Replacements in an antibody Fv modelled against a Spirosoma HTH LytTR-type domain-containing protein

The starting design was an antibody Fv that sat over a loop and the neighbouring strands of its target, an HTH LytTR-type domain-containing protein from Spirosoma. All structures and outcomes described here were model predictions, not experimental results.

Target sequence: MNKQTHQTDQTIKIPGIVKPISIGLITHCKGYGNYTLIYRLGEKYPIVSSWTLKLFEKQLPSFLRANKSTLINHRHIMSIERLDGRSLEFMLANDGPVMVARRRVQGIRAKLAQLQNQQESAASFARLA

Starting design: VH: EVQLVQSGAEVKKPGESLKISCKGSGYNFEDYGIGWVRQMPGKGLEWMGLIIIIVLLTEYSPSFQGQVTISADKSITTAYLQWSSLKASDTAMYYCARFDGVDKNSFDSWGQGTLVTVSS VL: DIVMTQTPLSSPVTLGQPASISCRSSQSVLADGRDTRLSWLQQRPGQPPRLLIYEASNRASGVPDRFSGSGAGTDFTLKISRVEAEDVGVYYCMQLAQFPLTFGGGTKVEIK

Backbone model:
Amino acid sequence: MNKQTHQTDQTIKIPGIVKPISIGLITHCKGYGNYTLIYRLGEKYPIVSSWTLKLFEKQLPSFLRANKSTLINHRHIMSIERLDGRSLEFMLANDGPVMVARRRVQGIRAKLAQLQNQQESAASFARLA
Amino acid sequence: EVQLVQSGAEVKKPGESLKISCKGSGYNFEDYGIGWVRQMPGKGLEWMGLIIIIVLLTEYSPSFQGQVTISADKSITTAYLQWSSLKASDTAMYYCARFDGVDKNSFDSWGQGTLVTVSS
Amino acid sequence: DIVMTQTPLSSPVTLGQPASISCRSSQSVLADGRDTRLSWLQQRPGQPPRLLIYEASNRASGVPDRFSGSGAGTDFTLKISRVEAEDVGVYYCMQLAQFPLTFGGGTKVEIK
């Protein structure tokens, strides 16, 4: 997507949180009971929101829904481990491994490929400018 | 193995303060919550509140809001339930329980209980 | 608040026979449009509660397969396929879909 670089410079405004949150600094969101915990690079403790993880997924379309409880910013994936043809595991800078639910693996691979192509196109265009 | 070990039984008089404890072991304490449940003699279970340890966020049942304080000390993996002024109606068994808010969304491990008796 | 109503209050059962416990919620216990936040707990005499079933139908670790949970919407059932002596106690349903978290009133299972 031509606007992916601009998306990473953007903020998200969450009800009840005074200061908008930089999307590029968000590493992942975790559902926890009736809350969503928002983790940011360089911060020890998450921000707590009453929005559901499903709502965050809609508001952050470039993020990857790995399983029922975890939404990942693809830009903060440190490494990917493939345990077999059905298993996918992401390593994040500020959290341990995140397992991808088996039913989501193919969709995640397709979305990663799509995001990679958009990111490469935007970066190539910027270098020419 | 996951264990929640509660402080021992208490016999108190009305108007006294009390702080009972729940020490967790065998797991990463910050990854879970701790809930408190009251069981009055011969009665069912009542949820009092919950603390989400990673951010020390408390959620109280309206019936207990302002009546007790729930807290935790991460450095010693211990949660607390506290009264500033006990009443005879506080006589009950009090359980702590570990809340899994990620997979089970349930209280998956329980302490042994602390009996609190408040009488003149 | 979501009110949880259990029936029966008491269930005397012949050893080896099935038991069935009902739980009804006053509102849906779905969370995030998907997760059924209903648990079943067992409390044996003189013991703390123990998790049996989470998310309506999943057995907790170490729970025998004679225990099963089912239901959807607002009506839920715990079944014990063949009651054993160690199953005597009080069973509670609990909703974890919205605060305040609430318990059913309990169902006492006893051997007749």

Numbering is sequential along each chain and follows no antibody scheme. Binder residues are marked heavy or light, and all others belong to the target. Heavy CDR-H3 lay against target Tyr32 and Gly33, while CDR-H2 covered Tyr32, Tyr35, Tyr45, Pro46 and Val48. Light CDR-L3 rested on Asn34 and Tyr35, and acidic light-chain residues faced Thr52, Lys54, Arg65 and Lys68. Each step was compared with the reference, the best design up to that point.

Step 1. Light Q98Y replaced a CDR-L3 glutamine that grazed target Asn34. The reference was predicted to remain by far the better binder. The variant could not be placed reliably, so no contacts explained the loss, although the ring may have been too bulky.

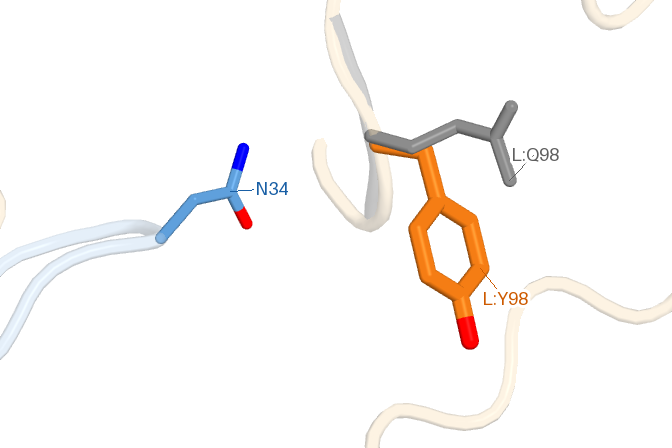
Light Q98Y overlaid on the reference pose near target Asn34, with the old side chain gray, the new one orange and the target blue. Throughout, dashed lines are the polar contacts of just the one model drawn; the description keeps to bonds found in a majority of the models.

Step 2. Heavy N105Y and light R37Q were made together. Heavy Asn105 had brushed target Gly33, and light Arg37 had hydrogen-bonded to that residue's backbone. The variant showed a large loss of predicted affinity and had no dependable pose. Crowding or a missing hydrogen bond could have been responsible.

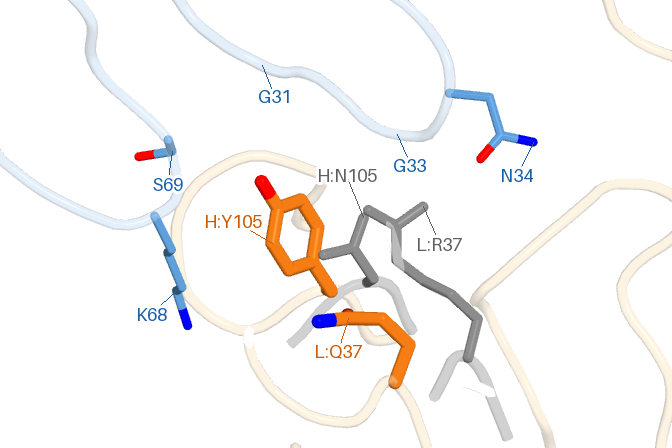
Heavy N105Y and light R37Q with target Gly33, Asn34 and Lys68.

Step 3. Heavy G101M added a side chain where CDR-H3 formed a backbone-to-backbone hydrogen bond with target Gly33. Predicted binding went down sharply. No clear binding mode emerged, possibly because so close an approach left little room for methionine.

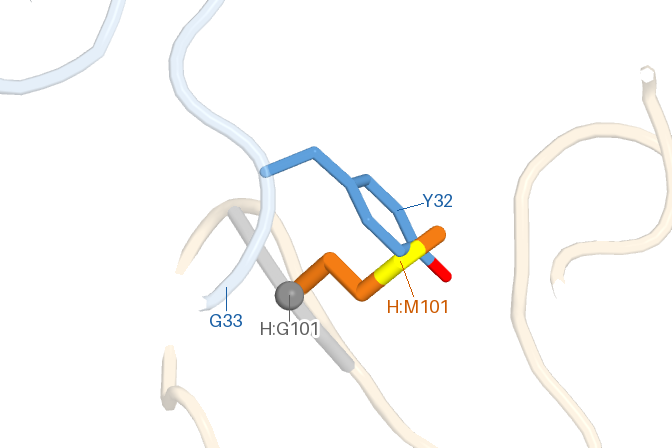
Heavy G101M overlaid on the reference pose beside target Tyr32 and Gly33.

Step 4. Light G33D altered a CDR-L1 glycine that had no persistent target contact. With this replacement, the reference was predicted to be outperformed, and the variant took its place. The aspartate made no steady contact either, although heavy Leu57 gained packing against Val48. The contacts offered little explanation, but added negative charge may have suited the basic surface around Lys54.

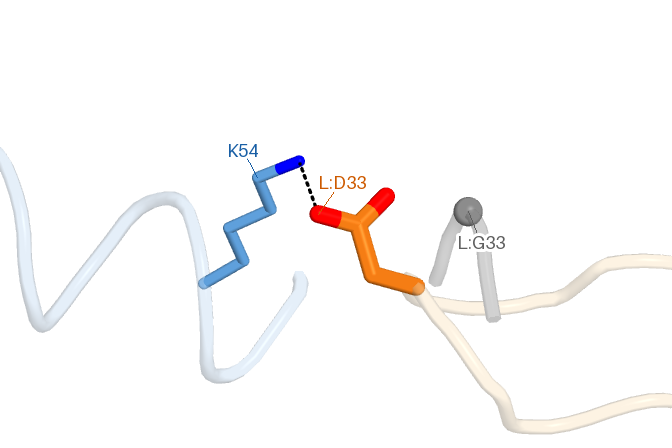
Light G33D with target Lys54.

Step 5. Light A31F and light R34D changed an alanine without a stable contact and an arginine near the like charge of target Arg103. The pair gave a predicted affinity loss and was dropped. Light Phe31 rested on Asn34, light Asp34 grazed Arg104, and light Asp35 gained a salt bridge to Lys68. However, CDR-H3 lost hydrogen bonds to Gly33 and Lys68 and some packing on Tyr32, which probably outweighed the gains.

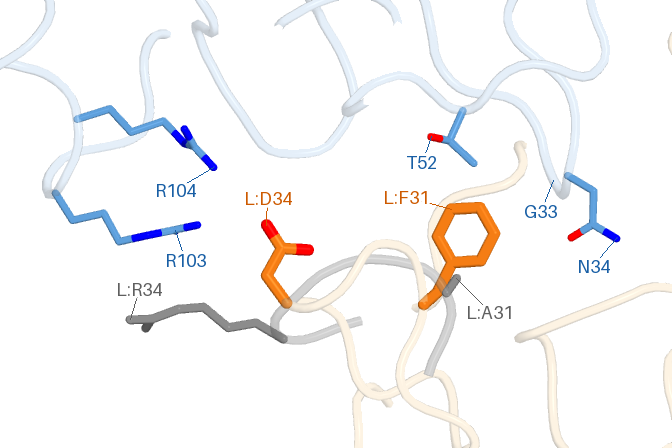
Light A31F and R34D with target Asn34, Thr52, Arg103 and Arg104.

Step 6. Heavy L57H and light L101Y replaced two leucines, the first lying against Tyr35 and Val48 and the second scarcely reaching Asn34. Modelled binding went up, and both were carried forward. Heavy His57 packed against and hydrogen-bonded to Tyr35, light Tyr101 did the same with Asn34, and the light Ala97 backbone also bonded to Asn34. Supplying polar partners probably helped, though neither replacement could be credited alone.

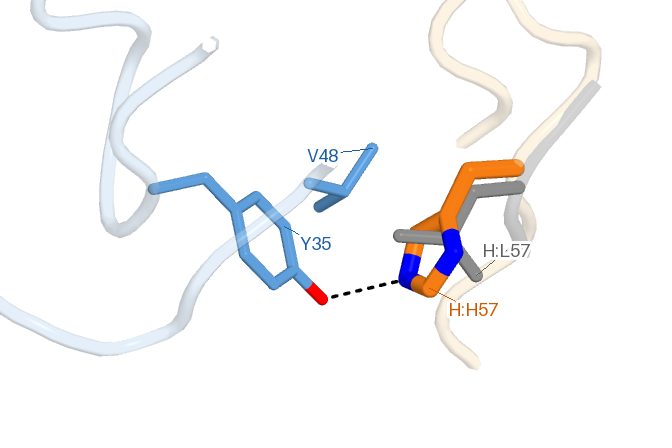
Heavy L57H with target Tyr35 and Val48.

Step 7. Light Y101H exchanged the tyrosine that packed against and bonded to Asn34. The variant was predicted roughly to match the reference, which was retained. Histidine kept the hydrogen bond without the packing, and the light Leu96 backbone gained a bond to Asn34. Hydrogen bonding thus appeared to matter more here than ring size.

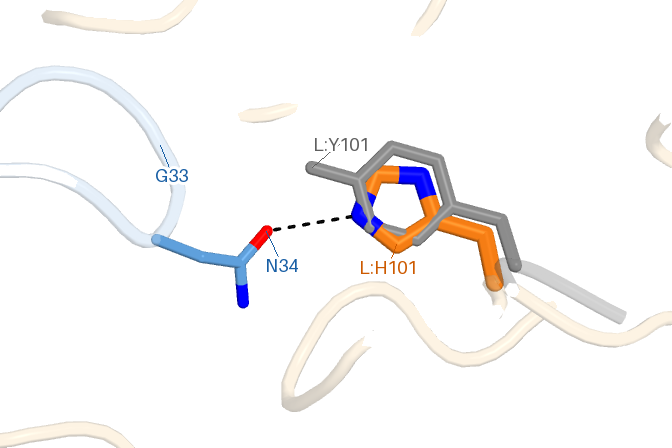
Light Y101H with target Gly33 and Asn34.

Step 8. Heavy G101T placed a branched residue at the backbone pairing with target Gly33. A large predicted affinity loss followed, and the complex could not be modelled with confidence. As with methionine, limited space or a need for glycine's flexibility was a plausible cause.

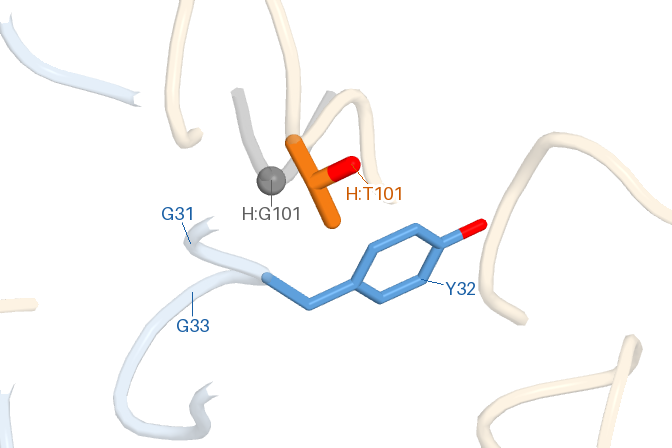
Heavy G101T with target Gly31, Tyr32 and Gly33.

Step 9. Light A31F and light Y101H changed the alanine that lacked a steady contact and the tyrosine that engaged Asn34. Predicted binding rose, and the variant became the reference. Light Phe31 packed against Asn34 and Thr52, and light His101 kept the bond to Asn34. The heavy Asp31 backbone gained a bond to Tyr32, while heavy Asp103 lost its bond to Lys68 and light Asp32 its salt bridge to Arg65. Because light Y101H alone had been neutral, the phenylalanine probably supplied the benefit, at least alongside histidine.

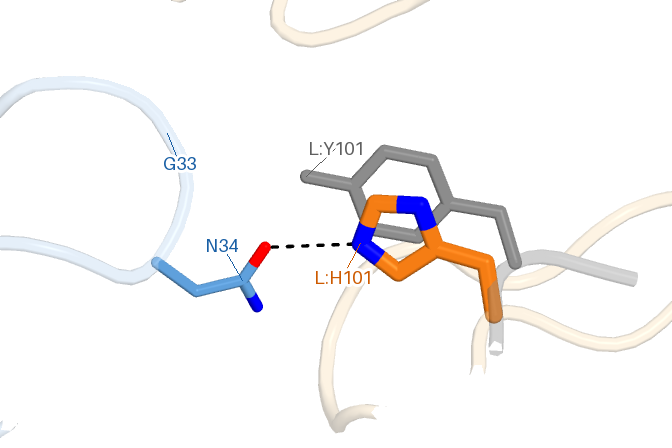
Light Y101H beside target Gly33 and Asn34.

Step 10. Light D32L removed an aspartate that lay against Thr52 and Lys54, hydrogen-bonding to the threonine and to the lysine's backbone. The reference was predicted to be much the stronger binder. The variant had no reliable pose, but leucine's inability to form those bonds offered a likely reason.

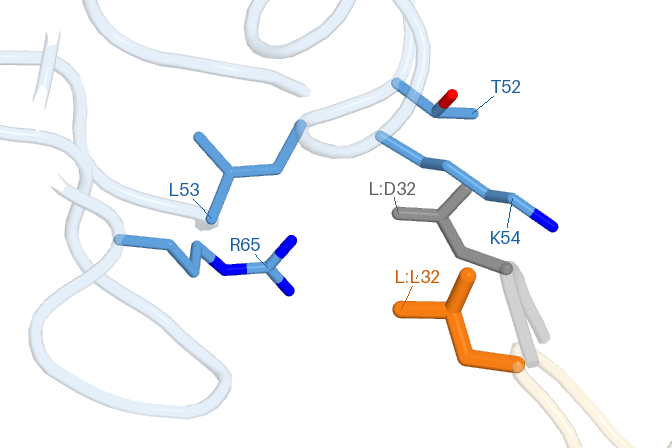
Light D32L overlaid on the reference pose with target Thr52, Lys54 and Arg65.

Step 11. Heavy Y32L replaced a CDR-H1 tyrosine that only skimmed target Tyr32. Predicted affinity was near parity, and the reference stood. Leucine made the same marginal contact, suggesting that the binder's ring contributed little.

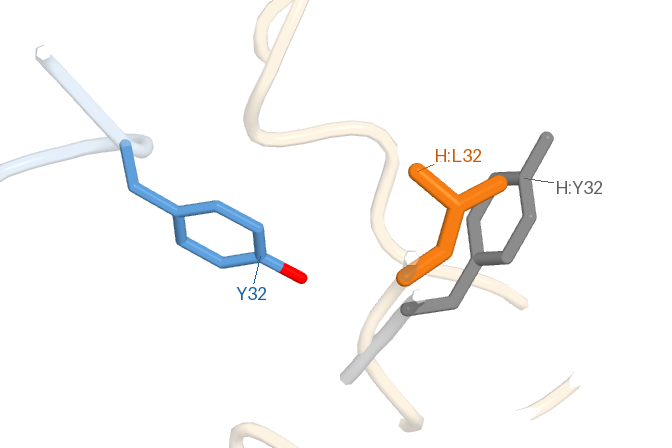
Heavy Y32L with target Tyr32.

Step 12. Heavy Y32G and heavy E59F changed that same peripheral tyrosine and a glutamate hydrogen-bonded to Tyr35. Computed binding fell steeply. Heavy Gly32 still skimmed target Tyr32, and heavy Phe59 packed against Tyr35, but neither it nor heavy His57 hydrogen-bonded there. Losing these bonds may have been costly, although glycine could also have loosened CDR-H1.

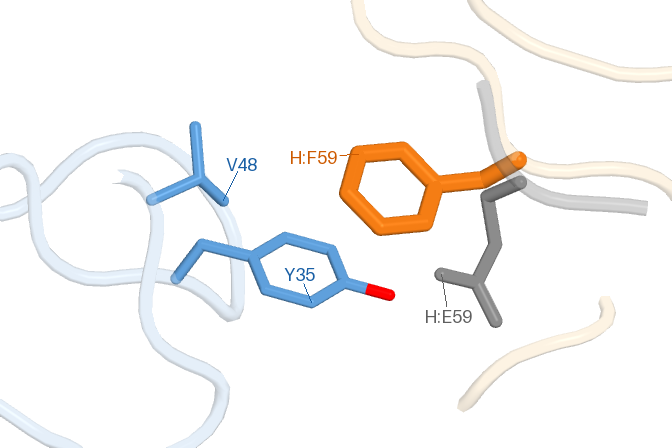
Heavy E59F with target Tyr35 and Val48.

Step 13. Heavy G101E put an acidic residue in place of the glycine paired with target Gly33. The reference was predicted to remain the better binder. Glutamate preserved the pairing, added a bond to the Gly33 backbone and packed against Tyr32 and Gly33. However, heavy Gly33 lost its bond to Tyr32, heavy Phe99 its packing there, and heavy Ile54 its contact with Pro46. The side chain seemed to fit only at its neighbours' expense.

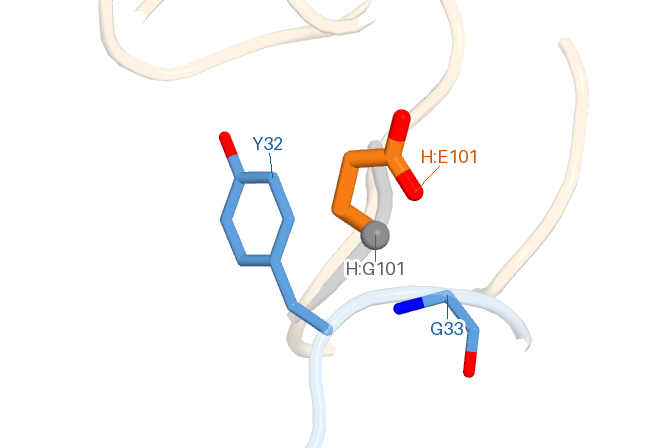
Heavy G101E with target Tyr32 and Gly33.

Step 14. Light D32N and light L96Q replaced the aspartate at Thr52 and Lys54 and a leucine whose backbone bonded to Asn34. The result was a large loss of predicted affinity. Light Asn32 held Thr52 but no longer engaged Lys54, and light Gln96 kept the backbone bond. Together with step 10, this suggested a need for the negative charge, though harm from the glutamine was not excluded.

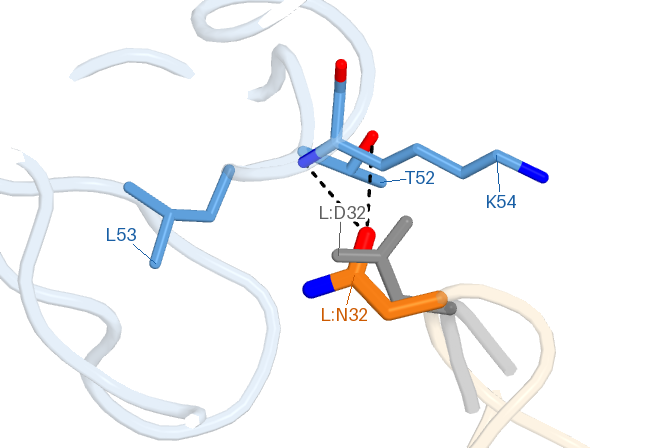
Light D32N with target Thr52, Leu53 and Lys54.

Step 15. Light R34H was combined with light F99Y. The arginine, though near target Arg65, had packed against Lys68 and bonded to its backbone, and the phenylalanine had covered Asn34 and Tyr35. Predicted binding went down. Light His34 only grazed Arg65 and Lys68, light Tyr99 kept the ring contacts, and the backbone bonds from heavy Asp31 and light Leu96 disappeared. Histidine's shorter reach was a plausible cause, but the replacements were not tested separately.

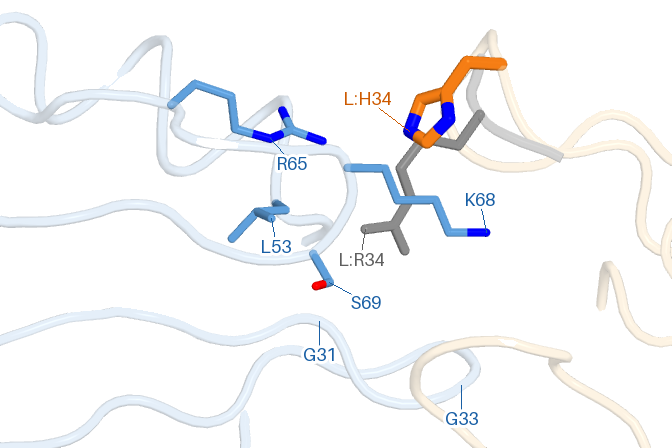
Light R34H with target Arg65, Lys68 and Ser69.

The best design was that of step 9, which differed from the start by heavy L57H and light A31F, G33D and L101H. It was predicted to bind far better than the starting design, and its interface was modelled with moderate confidence.

Final design: VH: EVQLVQSGAEVKKPGESLKISCKGSGYNFEDYGIGWVRQMPGKGLEWMGLIIIIVLHTEYSPSFQGQVTISADKSITTAYLQWSSLKASDTAMYYCARFDGVDKNSFDSWGQGTLVTVSS VL: DIVMTQTPLSSPVTLGQPASISCRSSQSVLFDDRDTRLSWLQQRPGQPPRLLIYEASNRASGVPDRFSGSGAGTDFTLKISRVEAEDVGVYYCMQLAQFPHTFGGGTKVEIK

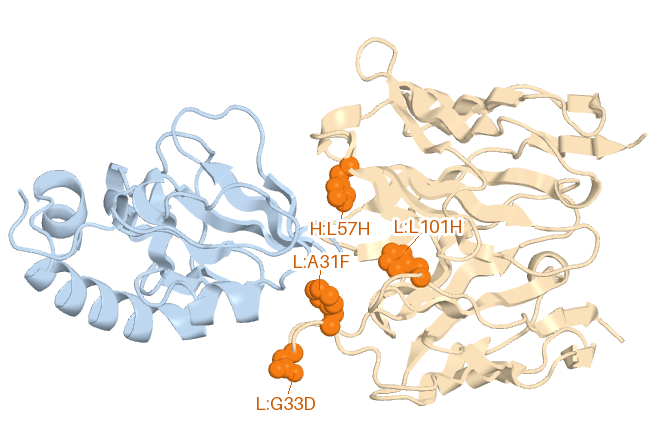
The final complex, with the target pale blue, the binder pale orange and side chains that differ from the start as orange spheres.

Overall, the predictions favored a close fit around the target segment from Tyr32 to Tyr35. Target Gly33 was best met by glycine at heavy 101, with heavy Asn105 and light Arg37 also bonding to its backbone. Asn34 suited an aromatic ring at light 31 and a hydrogen-bonding ring at light 101, and Tyr35 suited the polar pair of heavy His57 and Glu59. Hydrophobic heavy residues 52, 54, 55, 99 and 102 covered Tyr32, Tyr45 and Pro46 but were never varied.

On the basic flank, the predictions favored aspartates at light 32 and 33, the latter forming a salt bridge to Lys54 in the final model, and retention of light Arg34 beside Lys68. They disfavored side chains at heavy 101, tyrosine at light 98 and neutral residues at light 32. Paired replacements that removed heavy Glu59, light Arg34 or light Arg37 were also disfavored.